How does a nanobody hold a surface that is both greasy and charged? Our site, on a flavoprotein domain-containing protein, offers a loop with a proline and a phenylalanine beside helices rich in carboxylates, which give up their water reluctantly.

The target sequence is: MTTWRQGKGVLYVVACGSSKAELVYAFVARAQEEGWNVCAIVTPSAKKFLNIPLLSKVTGYPVRSEYKQPDEPDLLPRADGIVVLPATFNTINKWALGISDTLAVGILSEYTGLHTPIVAVPCCSGGLDTNPAFRRSLRMLKRYGIHVLSNESLTSDPFLNETILDNLTRGRE

The starting nanobody is: QLQLVESGGGLVQAGGSMRLSCAASRNISNYRMGWHRQAPGKQRELVAKIVRGRATYADSVKGRFTISRDNTKNTVYLQMNSLKVEDTAVYYCAASEYGSDEVYWGQGTQVTVSS

Modelled complex:
């Protein structure tokens, strides 16, 4: 039995600087199995945790970390969904406040306003996960319509990849 | 809410086989199911999971372990063949309903592989 599936669209995977950034490799493979065209965007700090040439090869797209030069063509198609894996303390706070000082947070800010499905996977531990500003930022992102997974999901959900993908297909609300 | 009870663990010699069972307190057809293990002094790690009929295995167990499910008995199995001493661990069943980020864990069953 052979059936042709239409793709689910373009999924951006935004990786932030954490030793947990390596989780994106398994997620990319799993998302591609589900029919997503995956494009990776990394914060500058995430580069030291990832093999960028490998990530570009497995996704089939250039990995973006910097804004393009004004005269360069767009390197990535427009996203139909976004996952932030992992979403660090710094990224969550900047995102919630609209501080768009990197390509990654700029993209998140733009797509938040477009009602694109976005899932955020927090990566925060030690007093940072109870920090009042962080908790406020998580509530703000939820109010914006972002699917913010629990603080424990990154380390404790044995089905993390499937949880992320399910939340992308269930929409933003 | 969902309760999971593992069974089938025990002592086995290297090279042997063992089958673990995980009985669920309710219908599991809408659940992702998996097995994890934790050796003394180590972090809990994935062994196998089955999601929408697709099985995924840790590299260390590929070709030796098989996960399966029987929705009519609300049970998930882990068939472990060609066991090695490094497979010694407490084995935990895990479940999560589709559309949820809540995870249910069993209490674990000890598997000990002696040389």
């Amino acid at each position: 039995m052979t059936t042709w599936r239409q793709g689910k669209g373009v999924l951006y995977v935004v990786a932030c600087g954490s030793s947990k950034a390596e989780l994106v490799y398994a997620f990319v493979a799993r998302a591609q199995e589900e029919g997503w065209n995956v494009c990776a965007i990394v914060t500058p700090s995430a580069k030291k945790f990832l093999n960028i040439p490998l990530l570009s090869k497995v996704t089939g797209y250039p990995v973006r970390s910097e804004y393009k030069q004004p005269d360069e063509p767009d390197l990535l198609p427009r996203a139909d969904g976004i996952v932030v894996l992992p979403a660090t303390f710094n990224t969550i706070n900047k995102w919630a406040l609209g501080i768009s000082d990197t390509l990654a947070v700029g993209i998140l800010s733009e797509y938040t306003g477009l009602h694109t499905p976005i899932v955020a996977v927090p990566c925060c531990s030690g007093g940072l996960d109870t920090n009042p500003a962080f908790r406020r930022s998580l509530r703000m992102l939820k109010r914006y319509g972002i699917h913010v997974l629990s603080n424990e999901s990154l380390t404790s959900d044995p089905f993390l990849n499937e949880t992320i993908l399910d939340n992308l297909t269930r929409g933003r609300e | 809410q969902l309760q999971l009870v593992e069974s089938g663990g025990g002592l086995v010699q290297a090279g042997g086989s063992m089958r673990l069972s995980c009985a669920a307190s309710r219908n599991i057809s809408n659940y992702r199911m998996g097995w994890h293990r934790q050796a003394p002094g180590k972090q809990r790690e994935l062994v196998a999971k089955i999601v929408r009929g697709r099985a995924t295995y840790a590299d260390s167990v590929k070709g030796r372990f098989t996960i399966s499910r029987d929705n009519t008995k609300n049970t998930v199995y882990l068939q472990m063949n060609s066991l090695k001493v490094e497979d010694t661990a407490v084995y935990y069943c895990a479940a999560s309903e589709y559309g949820s980020d809540e995870v249910y864990w069993g209490q674990g069953t000890q598997v000990t592989v002696s040389s």

Every structure and outcome here is computed, and none has been checked by experiment. Numbering runs sequentially along each chain, without an antibody scheme.

At the start, the binder's H36, V103 and W105 gather around the target's P158, while its R32, K49, V51, A94 and S96 meet the target's F159. Salt bridges join the binder's R32, K49 and R54 to the target's D166, E162 and E33, respectively. Each round changes the best design so far, which we call the parent.

We begin with R32E/G34Y, and computed binding goes down. In the parent, R32 of CDR1 hydrogen-bonds to the target's T163 and pairs with its D166, while G34 only grazes the target's F159. The variant cannot be placed reliably, so we can only infer that glutamate is repelled by the acidic helix, or that tyrosine lacks room.

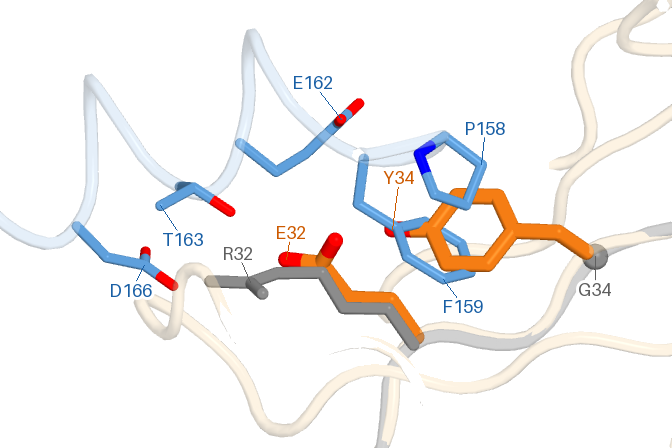
R32E/G34Y is laid onto the parent's pose near target F159, E162 and D166, with old side chains gray, new ones orange and target residues blue. Dashes in these pictures mark polar contacts in a single prediction; only those that persist from model to model count as bonds in the text.

The next round, G34L/S96N, is also predicted to bind more weakly. Both original residues are small and lie by the target's F159, with S96 of CDR3 resting against it. No dependable pose emerges, but either larger side chain could crowd the space that the ring occupies.

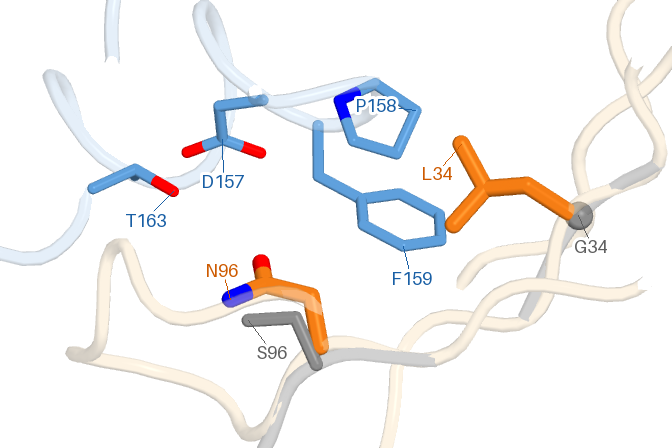
G34L/S96N is overlaid on the parent's pose beside target P158 and F159.

With K49F/V103L, computed binding falls. K49, in CDR2, hydrogen-bonds to the backbone of the target's P158, lies against F159 and pairs with E162. Phenylalanine can supply neither polar interaction, and leucine may fit less well where V103 meets the target's D157 and P158. The variant's placement is uncertain, so both explanations are tentative.

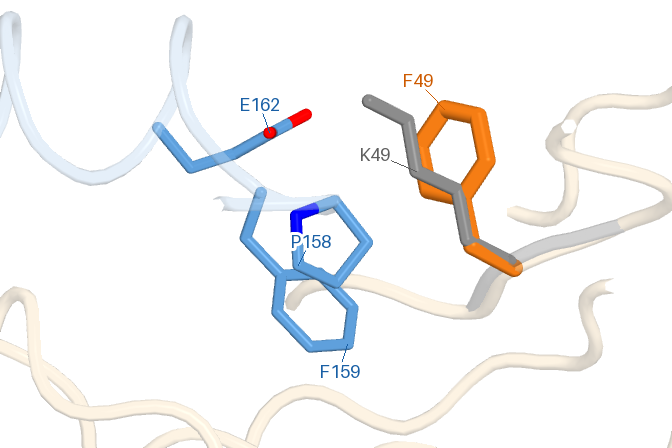
K49F is shown on the parent's pose with target P158, F159 and E162.

M33E/D101R weakens predicted binding too. The parent's M33 hardly reaches the target, while D101 hydrogen-bonds to the backbone of the target's S150. We have no trustworthy new contacts to compare. Arginine may forfeit that bond, or a charge at position 33 may unsettle the nanobody itself.

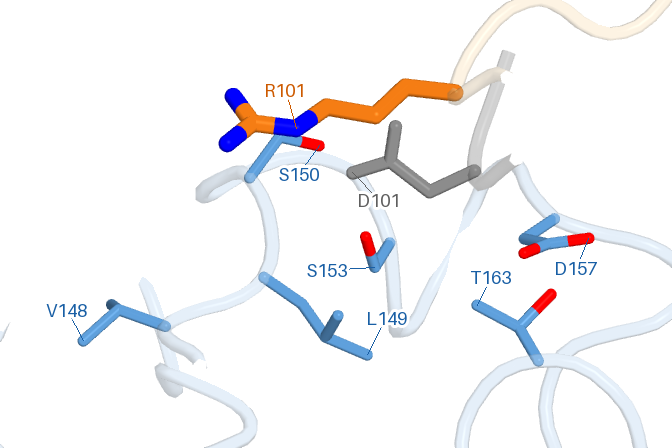
D101R appears with target S150, S153 and D157.

Now take R32Y/V51T, which is predicted to bind far more tightly and becomes the parent. Y32 gives up arginine's salt bridge and its bond to the target's T163, but keeps the contacts with F159 and E162, and both lies against and hydrogen-bonds to D166. T51 stays against the target's E162 while easing off F159. In CDR3, the backbones of G99 and S100 gain hydrogen bonds to the target's N167 and T163, respectively.

Plausibly, side chains that combine a carbon surface with a hydroxyl suit this border between nonpolar and acidic groups. The changes arrive together, so we cannot divide the credit.

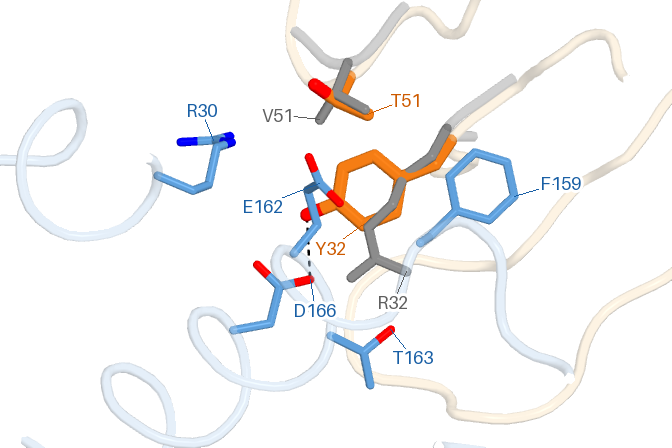
R32Y/V51T is shown among target R30, F159, E162, T163 and D166.

On this new parent, R52N/R54W sends computed binding sharply down. These CDR2 arginines form salt bridges, R52 with the target's D166 and R54 with its E33. Removing their charges might ease the repulsion between R54 and the target's R30, but the variant finds no convincing pose, suggesting that the lost attraction, or the bulk of tryptophan, matters more.

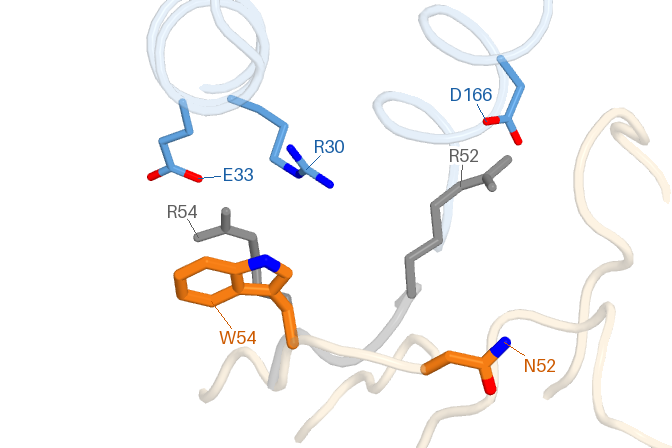
R52N/R54W is superimposed on the parent's pose near target R30, E33 and D166.

T51V/V103A is predicted to bind much more weakly. V51 still touches the target's E162, but A103 keeps only P158 and loses D157. Elsewhere, the binder's H36 and K49 lose their contacts with the target's P158, and Y32 no longer rests on D166. New hydrogen bonds from the binder's D101 to the target's S150 and S153 apparently cannot make up for a looser hold on the loop.

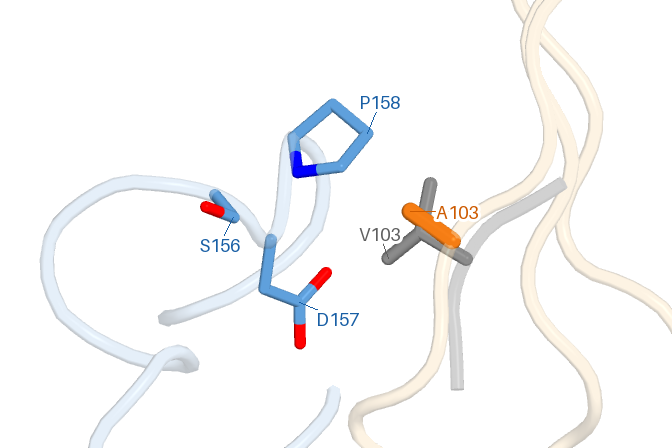
V103A is drawn beside target S156, D157 and P158.

M33F/G99H brings a large drop in computed binding. The parent's G99 uses its backbone to hydrogen-bond to the target's D166 and N167. Glycine allows close approaches and unusual backbone angles, which histidine may prevent. Without a reliable pose, we cannot separate that from the effect of a ring at position 33, on the fringe of the interface.

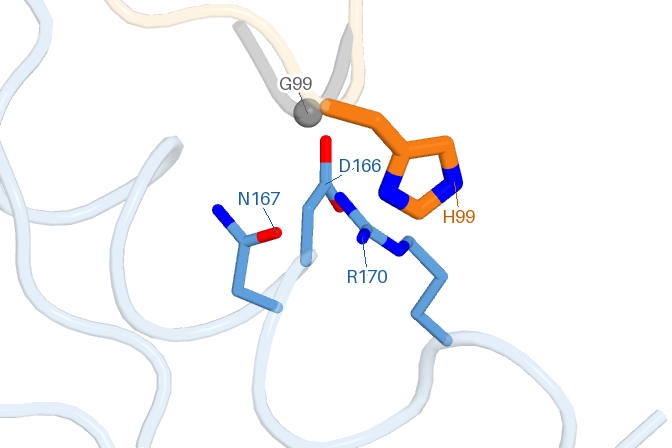
G99H is shown with target D166, N167 and R170.

For T51V/S96Q, predicted binding is again far weaker, and the binding geometry is unresolved. Valine removes a hydroxyl beside the target's E162, while glutamine lengthens a side chain that already touches F159. Each echoes an earlier loss, though neither is tested alone.

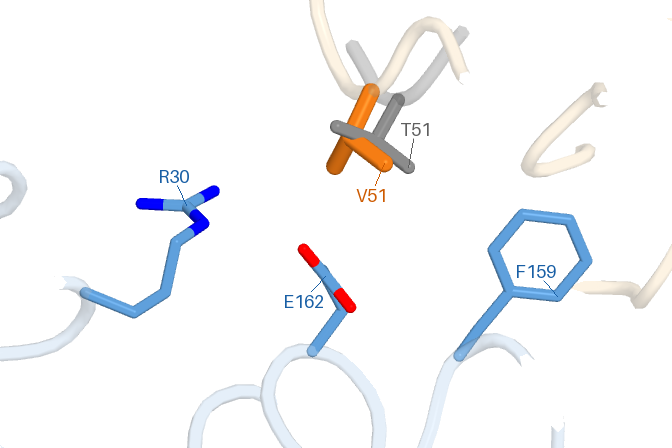
T51V appears beside target R30, F159 and E162.

Next comes K49W/V103W, and computed binding falls steeply. The parent's lysine and valine both contact the target's loop at P158. The variant has no credible placement, but tryptophan cannot replace lysine's salt bridge to the target's E162, and such large rings probably overfill the space around the loop.

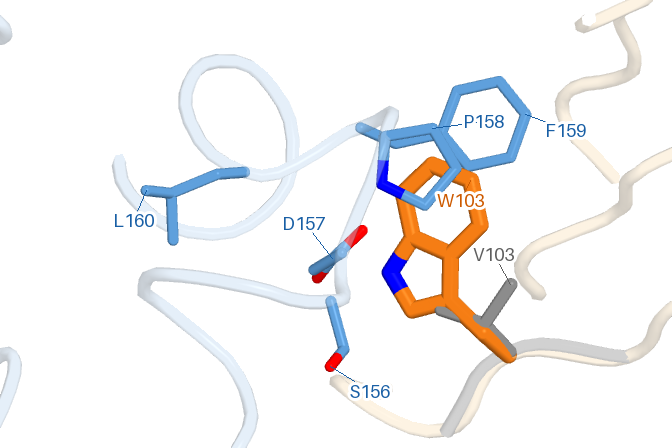
V103W is laid onto the parent's pose alongside target D157, P158 and F159.

With Y98K/E102K, computed binding goes up, and both changes join Y32 and T51 in the parent. The direct contacts explain little. Y98 only brushes the target's D166 and R170, K98 only brushes D166, and position 102 makes no lasting contact in either form. Elsewhere, T51 gains contact with the target's F159 and a hydrogen bond to E162, while R52 comes near the target's like-charged K8. One reasonable inference is that a more positive CDR3 complements the acidic site from a distance.

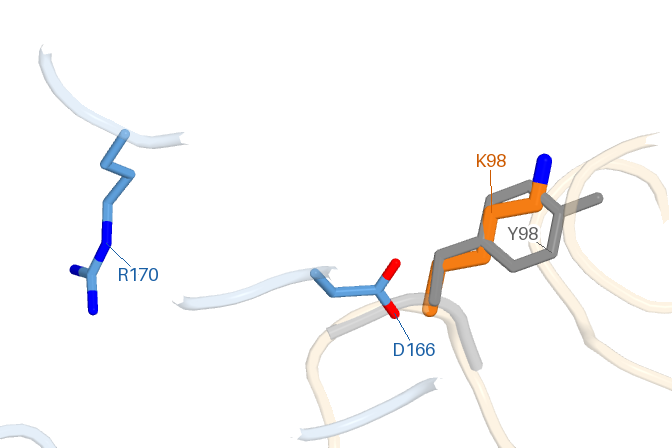
Y98K is drawn with target D166 and R170.

From that parent, Y32I/T51D is predicted to bind far more weakly. Isoleucine lacks the hydroxyl that Y32 offers the target's D166. T51 now hydrogen-bonds to the target's R30 and E162, and although aspartate might suit the arginine, it would put a negative charge beside the glutamate. This is chemical reasoning only, since the new pose is uncertain.

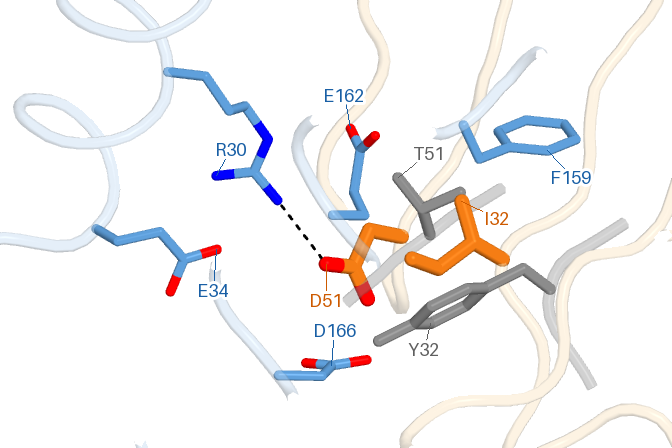
Y32I/T51D is shown among target R30, F159, E162 and D166.

Y32G/S100T lowers computed binding greatly and leaves no dependable pose. Glycine removes the ring that spans the target's F159, E162 and D166. S100 bonds to the target's T163 through its backbone, which threonine could also do, although its branched side chain might reshape the loop.

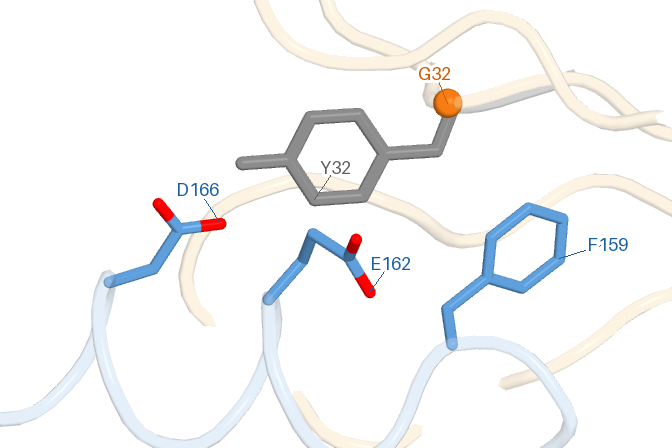
Y32G appears with target F159, E162 and D166.

With Y32F/G34V, predicted binding is much weaker. Phenylalanine keeps the ring but loses the hydroxyl available to the target's D166, and valine adds bulk beside F159. It is tempting to blame the missing hydroxyl, but the variant cannot be placed with confidence, and the earlier variants that enlarge G34 also lose ground.

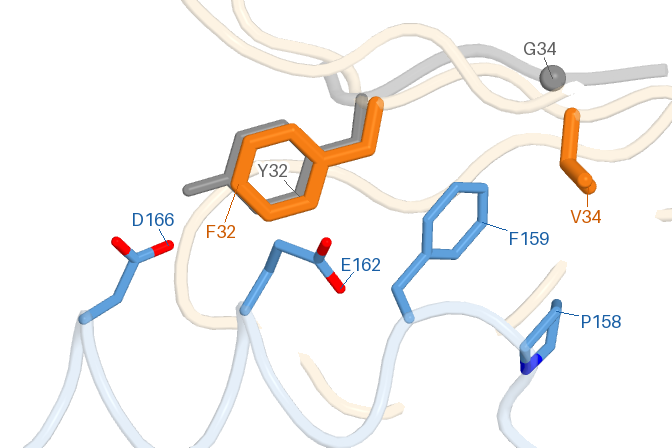
Y32F/G34V is drawn near target P158, F159, E162 and D166.

G99D/S100E takes computed binding a long way down. The parent's backbone hydrogen bonds from these positions to the target's T163, D166 and N167 disappear. D99 instead engages the target's R170 through packing, a backbone bond and a salt bridge, but sits near the like-charged D166. E100 finds no stable partner, and K49 loses its bond to the target's P158. A new salt bridge seems poor compensation for what is displaced.

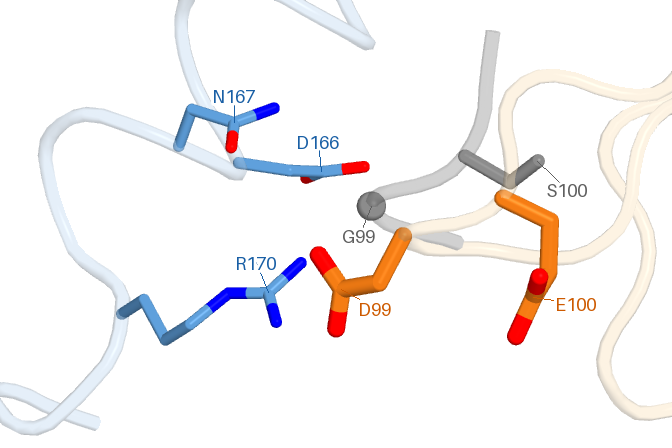
G99D/S100E is shown beside target D166, N167 and R170.

Y32G/R54K is predicted to bind far more weakly. K54 preserves the salt bridge to the target's E33 and also lies against it, and K98 settles against the target's D166. G32, however, retains only a glancing touch on F159 from all of tyrosine's contacts. The missing ring is the likelier cause, though the pair does not isolate it.

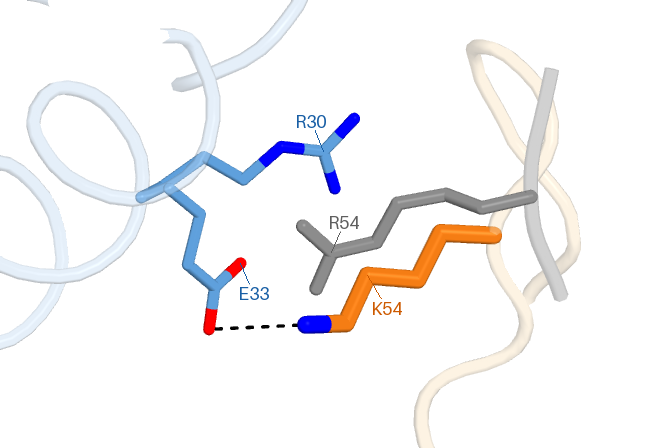
R54K appears with target R30 and E33.

With G34L/G99M, computed binding drops heavily. The parent has glycines both beside the target's F159 and where CDR3 bonds to D166 and N167. No reliable pose shows what the replacements do, but added bulk could obstruct either close approach, in keeping with the other substitutions at these positions.

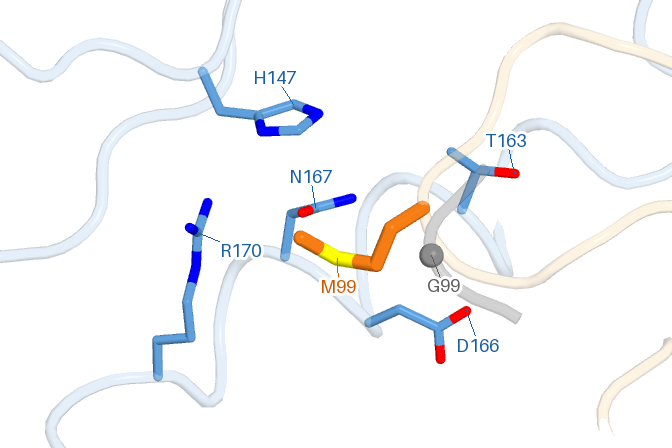
G99M is overlaid on the parent's pose near target T163, D166, N167 and R170.

The best design overall therefore carries R32Y/V51T/Y98K/E102K. It is predicted to bind far more tightly than the starting nanobody, with moderate confidence in the modelled interface.

Its sequence is: QLQLVESGGGLVQAGGSMRLSCAASRNISNYYMGWHRQAPGKQRELVAKITRGRATYADSVKGRFTISRDNTKNTVYLQMNSLKVEDTAVYYCAASEKGSDKVYWGQGTQVTVSS

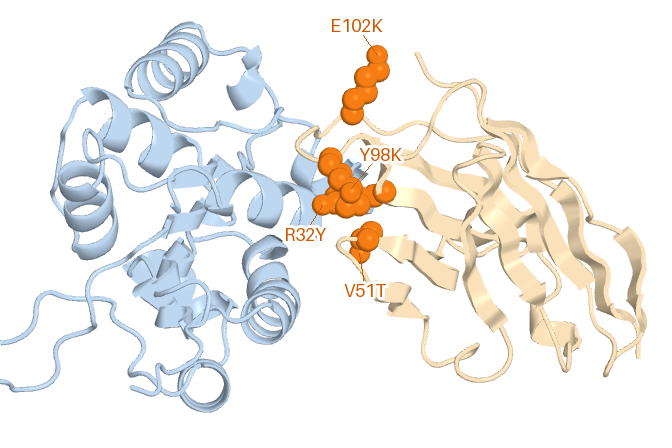
The whole final complex shows the target in pale blue and the binder in pale orange, with side chains that differ from the start as orange spheres.

So what does this target want? Because every change comes in a pair, preferences at single positions remain inferences. The predictions favor a close fit around the target's P158 and F159, with the binder's H36, V103 and W105 at the proline and small residues, G34, A94 and S96, by the phenylalanine. Where that loop meets the acidic helix, they favor side chains that both pack and make polar bonds: tyrosine at 32, lysine at 49 and threonine at 51.

Around this core, they favor positive residues at binder positions 52 and 54, facing the target's E33, E34 and D166, and the pair of lysines at 98 and 102. They also favor keeping G99 and S100, whose backbones bond to the target's helix, and D101, which reaches its S150 and S153. What to avoid in the binder, on these predictions, is added bulk at 34, 96 or 99, resizing V103, losing the tyrosine at 32 or the positive charges of CDR2, and placing new carboxylates against the target's E162 and D166.